Engineer: This site on the chaperone modulatory protein CbpM is a helical surface where arginines sit among acidic side chains and leucines. How does an antibody Fv accommodate both charges and a greasy patch?

The target is: MTPVLIELTIEEFTQATDLSRDSLMQMVEEGILVPGQKSGQWRFQAQLVARARRASRLHRDLGIDWSGIALALELLDELEQTRRENRRLRQRLGRFLED

The starting design is: VH: EVQLVQSGAEVKKPGESLKISCKGSGYTSNLYSIGWVRQMPGKGLEWMGDISMYTLSAYYSEKFKVQVTISADKSISTAYLQWSSLKASDTAMYYCARTHILGWSDDIYWGQGTLVTVSS VL: DIVMTQTPLSLSVTPGQPASISCRSSQSLLYYNGSNLLHWYLQKPGQSPQLLIYEGSNRFEGVPDRFSGSGSGTDFTLKISRVEAEDVGVYYCMQNYSDPRTFGQGTKVEIK

Predicted complex (target, then binder):
């Protein structure tokens, strides 16, 4: 069964994130958020709410501008994927060494 | 080795002020936050709020934001939880927790707890 | 706030028998990077909470393999394949998907 993807308009997205429209537009411009388009209007997958909230929290807690947050999130995406791969490899190695 | 050492147990009367502390050691990075967790007697855990040790910005859960003040002195790696006027309902165990500012779920350390008793 | 609901709230288990604890969240905890931001803690009597399982299914360093976590989205399960005396305490699920972090009510596990 294919999961249902929930898409939000920009108005719904601003309400869900409690962020200003200007901040969200900057996040899109910097590539922090990559929405789809439908009939010339942006459509945001609901999972992007969490990414926008993360960006906002990092902006507050690190005190760096949106272009720096964009770089940080790109690096975090790669790092988190690498950490997951490392965990999988350690699990496989542990099973190998049990013989 | 990361350690969080909290200040000692307190016995107070309603209306008194109180400031408890959580001192960290064994790490050099300032890319972490200190959170405060309340556990009322016989009850579960409640996240009260946290403070970035990098910017000193505090976040409060809605339930606690007018009841306590969270602050820190980063020169001595210490976070504080403060009440201006204690109530009997503030009787609880209070834990501090160190979390990574980037949100790594497996990078968490806990203090030993501070028991606060408020009774007349 | 995301509400975390645990069932059961109390378990009395014969040593060596399995135990299973359910946690449901009021919204999906599946993060955009594919991780479920749901974690399991154990608080032994008189001690601080300790991390057992992070991100749904990953055992924390030093946690015995009799502990396992499963589930995704809104429904999660912690299983203890064979309960031992040292496993006594209160188990909490916790989410850090959204601020503030929130815990389930706790499940007290006792040996009968």

Analyst: Every structure and binding outcome here is computed, not measured. Numbering is sequential along each chain. Binder residues carry VH or VL, and unprefixed residues are the target's.

Engineer: Evaluate VH L102D with VL Y32V. The CDR-H3 leucine touches L76 and hydrogen-bonds to R54 through its backbone. The CDR-L1 tyrosine lies against A50 and R51, bonding to R51 and R54.

Analyst: Predicted affinity shows no discernible change, so the start remains the working design. The aspartate pairs with R54 and the valine meets Q47 and L48, but VH W104 leaves L76 and L79, and VH D106 loses R83. Gains and losses may cancel.

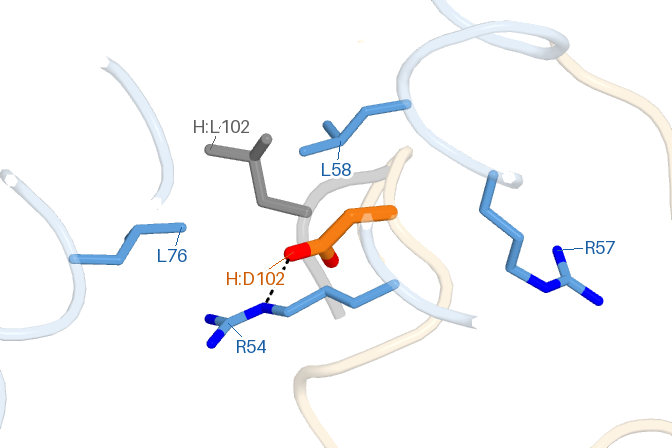
VH L102D near R54, R57, L58 and L76, with the old side chain gray, the new orange and target residues blue. Only one of the repeated predictions is pictured each time, with dashes for its possible hydrogen bonds; the text counts only contacts that most of the models share.

Engineer: VL Y54 in the framework and VL N58 in CDR-L2 both rest on R87. With VL Y54H and VL N58Q, which way would binding move?

Analyst: Probably nowhere. Both replacements only graze R87, suggesting that this packing matters little.

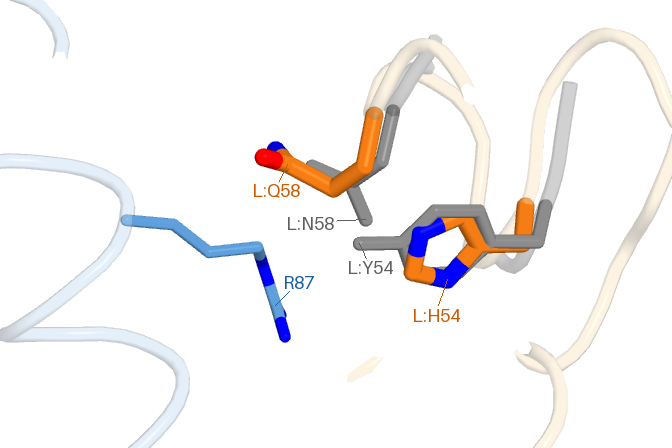
VL Y54H and VL N58Q beside R87.

Engineer: What is expected from VH S52N with VH D106Y? The CDR-H2 serine bonds to the D61 backbone, and the CDR-H3 aspartate pairs with R83.

Analyst: They are expected to diminish binding. No reliable pose emerges, so contacts cannot explain the loss.

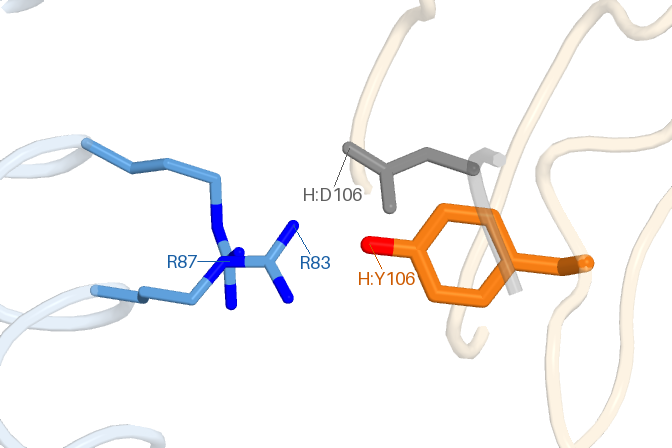
VH D106Y overlaid on the working design's pose, near R83 and R87.

Engineer: Is VL Y32N with VL P100H an upgrade? The tyrosine bonds to R51 and R54, while the CDR-L3 proline has no steady contact.

Analyst: No, a predicted downgrade. This mutant's placement is uncertain, and neither swap can be blamed individually.

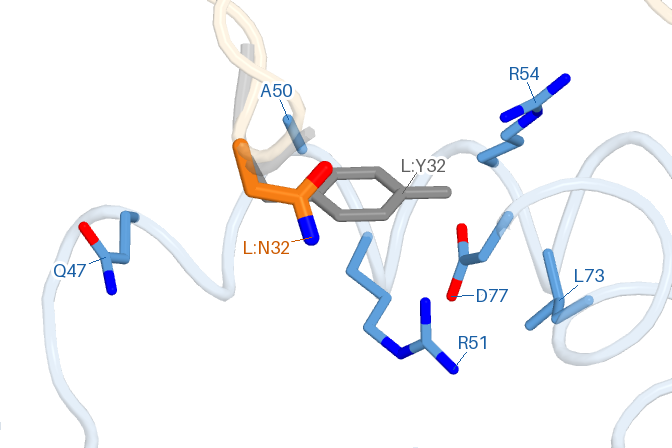
VL Y32N near A50, R51 and R54.

Engineer: True or false: VL Y32K alone, replacing that same partner of R51 and R54, loosens binding.

Analyst: True, it is predicted to bind less tightly. The lysine forms a salt bridge with D77 but sits near R51, and VH L102 loses its bond to R54. Repulsion and the missing ring plausibly outweigh the new bridge.

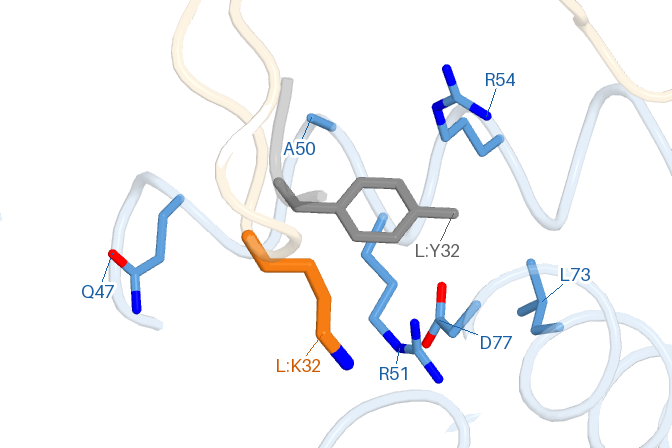
VL Y32K near R51, R54 and D77.

Engineer: Evaluate VH T55N in CDR-H2, where the threonine touches D61 and L62 and bonds to the D61 backbone.

Analyst: Computed affinity is about the same. Asparagine bonds to the backbones of both R60 and D61 but gives up L62, apparently an even trade.

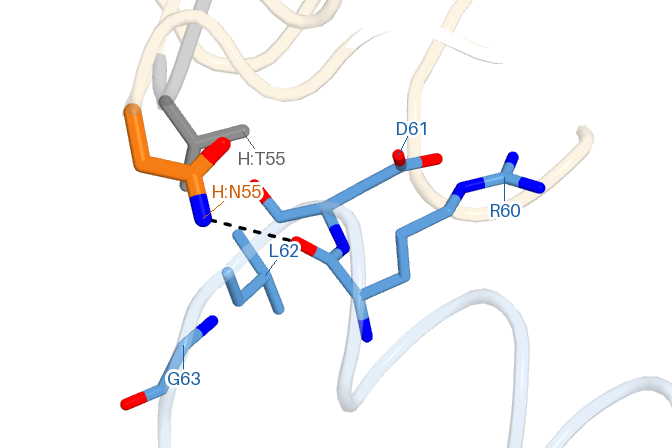
VH T55N beside R60, D61, L62 and G63.

Engineer: VL N96 in CDR-L3 makes no lasting contact. If the working design acquires VL N96T, where does binding go?

Analyst: Upward, most likely, and this becomes the working design. Threonine makes no lasting contact either, so the interface offers no explanation. Its branched side chain might help shape the loop.

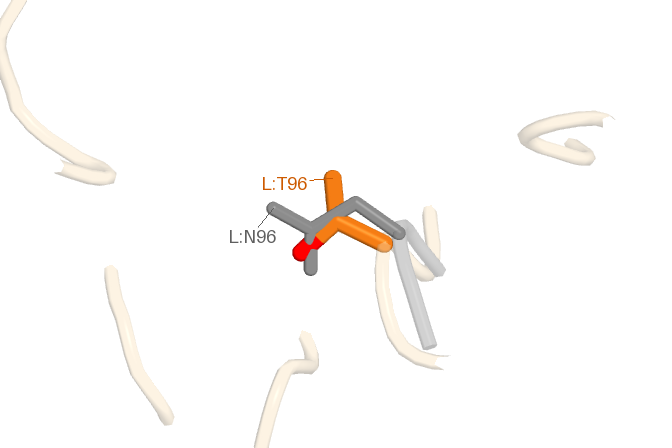
VL N96T, with no target residue close enough to show.

Engineer: What should VH D50K with VH L102D do? The CDR-H2 aspartate currently pairs with R57, and the leucine contacts R54 and L76.

Analyst: They are expected to diminish binding greatly, and no dependable pose emerges. Lysine facing R57 is the likelier culprit, since VH L102D is tolerated in the earlier pairing, but neither swap is isolated.

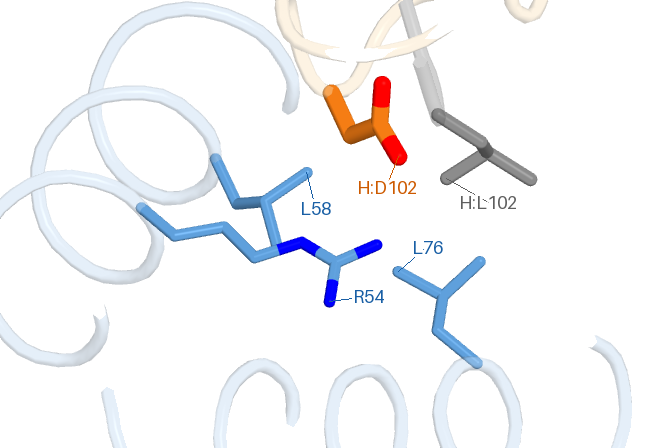
VH L102D near R54, L58 and L76.

Engineer: Is VH T55N with VL Y97S an upgrade? The threonine now bonds to the R60 and D61 backbones and touches L62. The CDR-L3 tyrosine rests on A50.

Analyst: Yes, a predicted upgrade, and both swaps carry forward. The asparagine keeps those backbone bonds. The serine bonds to R53 and, through its backbone, R57. VL Q27 gains a bond to R53 and VL Y31 one to R54, although VH D50 loses R57 and VL Y32 loses A50 and R54. Since VH T55N alone looks neutral, the small polar serine probably drives the gain, though the two may cooperate.

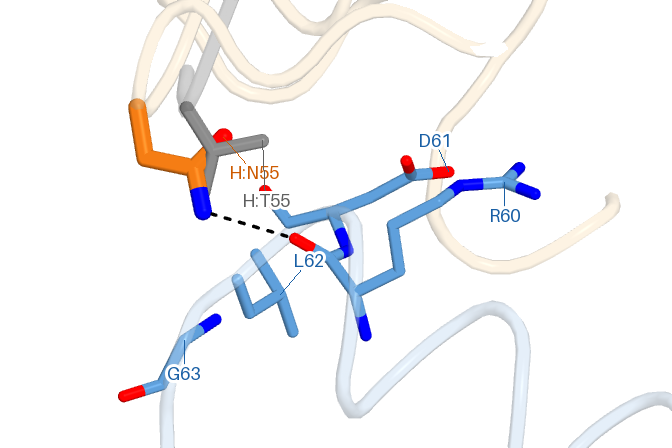
VH T55N with R60, D61, L62 and G63.

Engineer: True or false: VL S97E with VL S98F weakens binding. The first serine bonds to R53 and R57, and its neighbour leans on R53.

Analyst: True, and the predicted loss is large. Glutamate forms a salt bridge with R53 and phenylalanine lies against it, but VL Q27 loses its bond there. Added bulk may crowd this spot despite the matching charge.

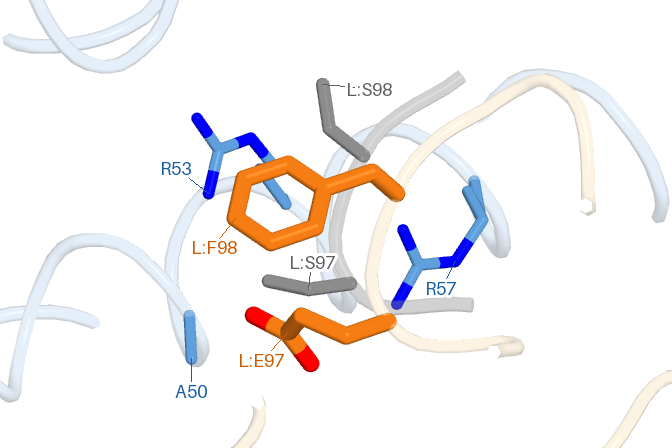
VL S97E and VL S98F near A50, R53 and R57.

Engineer: Evaluate VH S57Y with VL D99N. The CDR-H2 serine touches R60, and the CDR-L3 aspartate touches R57 and pairs with R60.

Analyst: Predicted affinity decreases. Tyrosine still meets R60 and asparagine R57, but R60 loses its salt bridges to both VL D99 and VH D50. That uncompensated charge is a plausible cause.

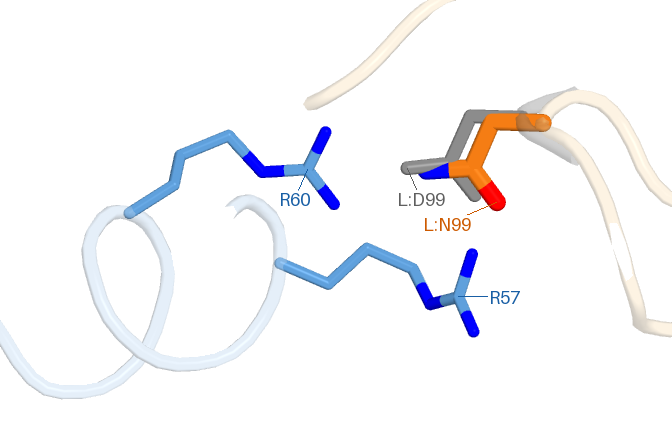
VL D99N beside R57 and R60.

Engineer: VH A58 in CDR-H2 has no steady contact, and VL Y32 now lies against L48 and R51. Which way would VH A58I with VL Y32D move binding?

Analyst: Upward, by prediction, and both join the working design. The aspartate contacts Q47 and L48 and forms a salt bridge with R51, while the isoleucine only brushes R60. VH S57 gains a bond to D61, and VH W104 replaces VL N33 in bonding to E80. Charge pairing would fit the loss with lysine and the lack of gain in the valine and asparagine mutants, but the isoleucine may contribute.

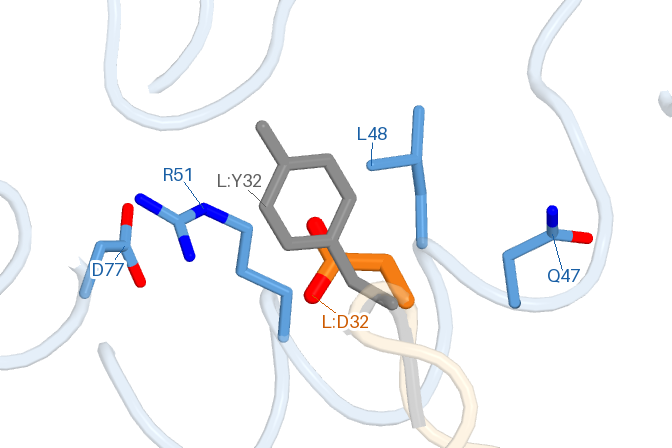
VL Y32D near Q47, L48, R51 and D77.

Engineer: What is the expected effect of VH S52H with VH Y54M? In CDR-H2, the serine bonds to the D61 backbone and the tyrosine covers L62.

Analyst: Binding is expected to fall sharply. The replacements still touch D61 and L62, but the serine's bond disappears, and VH D50 and VH S57 lose R60. The pair may disturb a closely fitted loop.

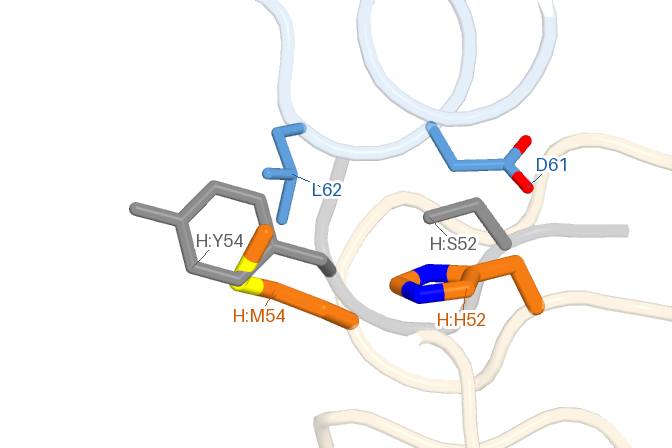
VH S52H and VH Y54M beside D61 and L62.

Engineer: Is VL S98G an upgrade? It removes the serine side chain resting on R53.

Analyst: No, more of a predicted sidegrade, so serine stays. Glycine skims R53 and R57, while VL D99 gains a salt bridge with R57. The serine side chain seems dispensable.

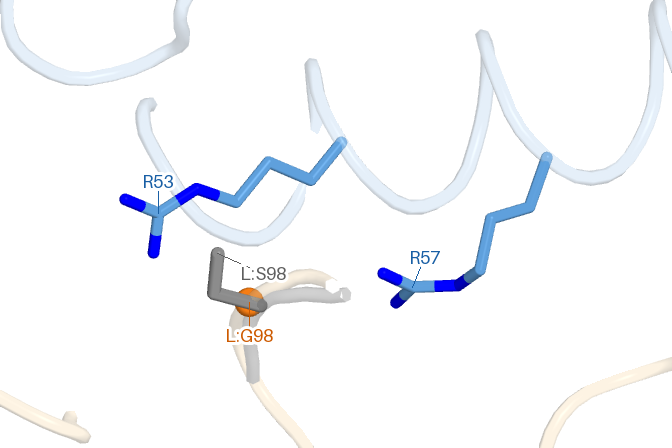
VL S98G near R53 and R57.

Engineer: True or false: VH L102Q with VL S98W binds less tightly. The leucine contacts R54 and L76, and the serine R53.

Analyst: True, far less tightly in the prediction. Glutamine bonds to R54 but leaves L76. Tryptophan lies on R53, which loses VL Q27, and VH D50 loses R60. This echoes the phenylalanine mutant and hints at crowding, though either swap could be responsible.

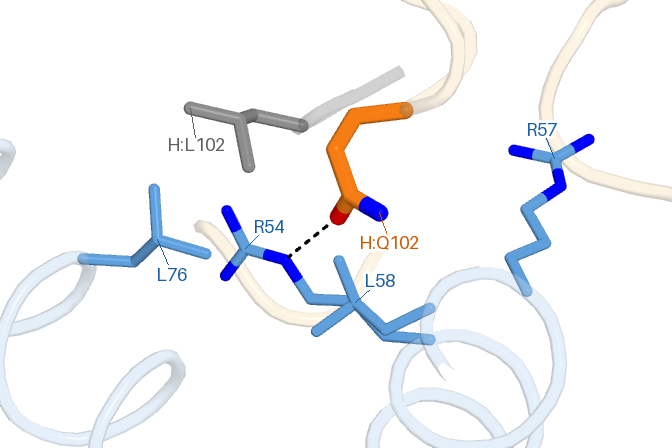
VH L102Q near R54, R57, L58 and L76.

Engineer: Evaluate VL N33H with VL D99W. The CDR-L1 asparagine now just grazes E80 and R84, while the aspartate touches R57 and pairs with R60.

Analyst: Computed affinity drops steeply. Histidine settles against R84, but tryptophan hardly reaches R57 and cannot form the R60 salt bridge. VL D32 also ends up near the like-charged D77. Losing the acid probably hurts, as suspected with VL D99N.

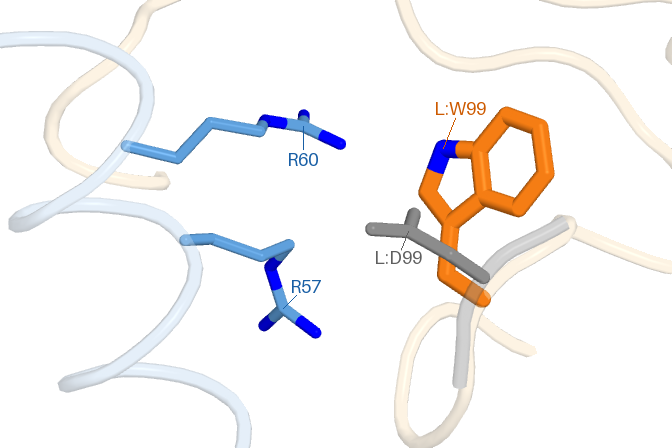
VL D99W beside R57 and R60.

Engineer: VL Y31 in CDR-L1 nestles against A50, R51 and R54, bonding to R54. Where would VL Y31W send binding?

Analyst: Downward, most likely. Of those contacts, tryptophan keeps only the packing on R54. The larger ring, lacking the hydroxyl, seems to fit less well.

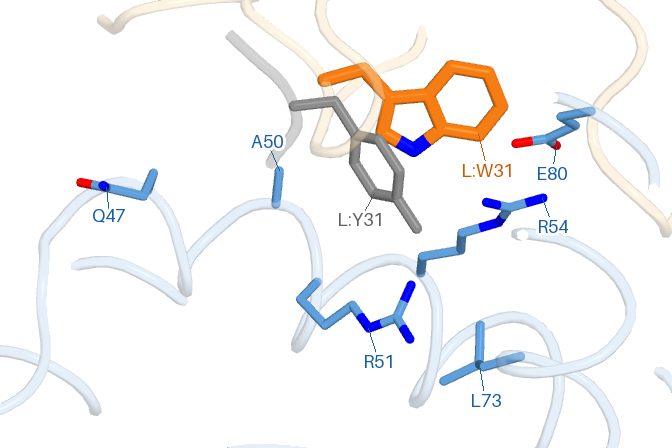
VL Y31W near A50, R51 and R54.

Engineer: What is expected if VL Y31P takes that tyrosine away from A50, R51 and R54?

Analyst: It is expected to diminish binding. Proline scarcely reaches Q47 and A50, and VL D32 loses L48. Both replacements suggest that tyrosine's combination of packing and hydrogen bonding matters.

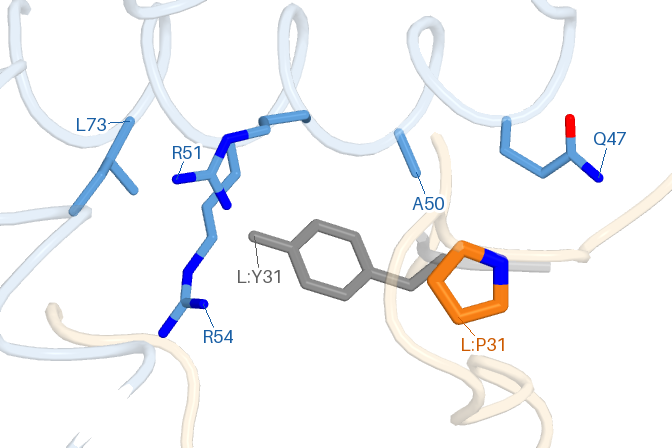
VL Y31P near Q47, A50, R51 and R54.

Engineer: Which design comes out best overall?

Analyst: The one carrying VH T55N, VH A58I, VL Y32D, VL N96T and VL Y97S. It is predicted to bind far better than the start, with a confidently modelled interface.

Its sequence is: VH: EVQLVQSGAEVKKPGESLKISCKGSGYTSNLYSIGWVRQMPGKGLEWMGDISMYNLSIYYSEKFKVQVTISADKSISTAYLQWSSLKASDTAMYYCARTHILGWSDDIYWGQGTLVTVSS VL: DIVMTQTPLSLSVTPGQPASISCRSSQSLLYDNGSNLLHWYLQKPGQSPQLLIYEGSNRFEGVPDRFSGSGSGTDFTLKISRVEAEDVGVYYCMQTSSDPRTFGQGTKVEIK

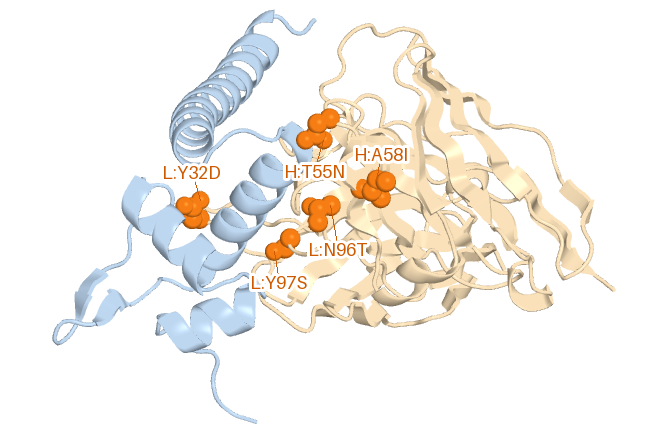
The final complex, with the target pale blue, the binder pale orange and side chains that differ from the start as orange spheres.

Engineer: What does this target want from a binder?

Analyst: The predictions favor well-placed acids, with VL D32 facing R51, and VH D50 and VL D99 facing R60. They favor tyrosine at VL 31, threonine at VL 96, and small residues at VL 97 and VL 98 beside R53. Compact polar side chains at VH 52, VH 55 and VH 57 bond to the backbone at R60 and D61. Hydrophobic contact comes from VH Y54 and VH I101 on L62, and from VH L102 and VH W104 around L76.

Many of these preferences rest on paired swaps and remain inferences. They argue against lysine near the arginines, removing the acids at R60, and adding bulk beside R53 or at VH 52. Even a new salt bridge can accompany weaker predicted binding, so charge and fit need judging together.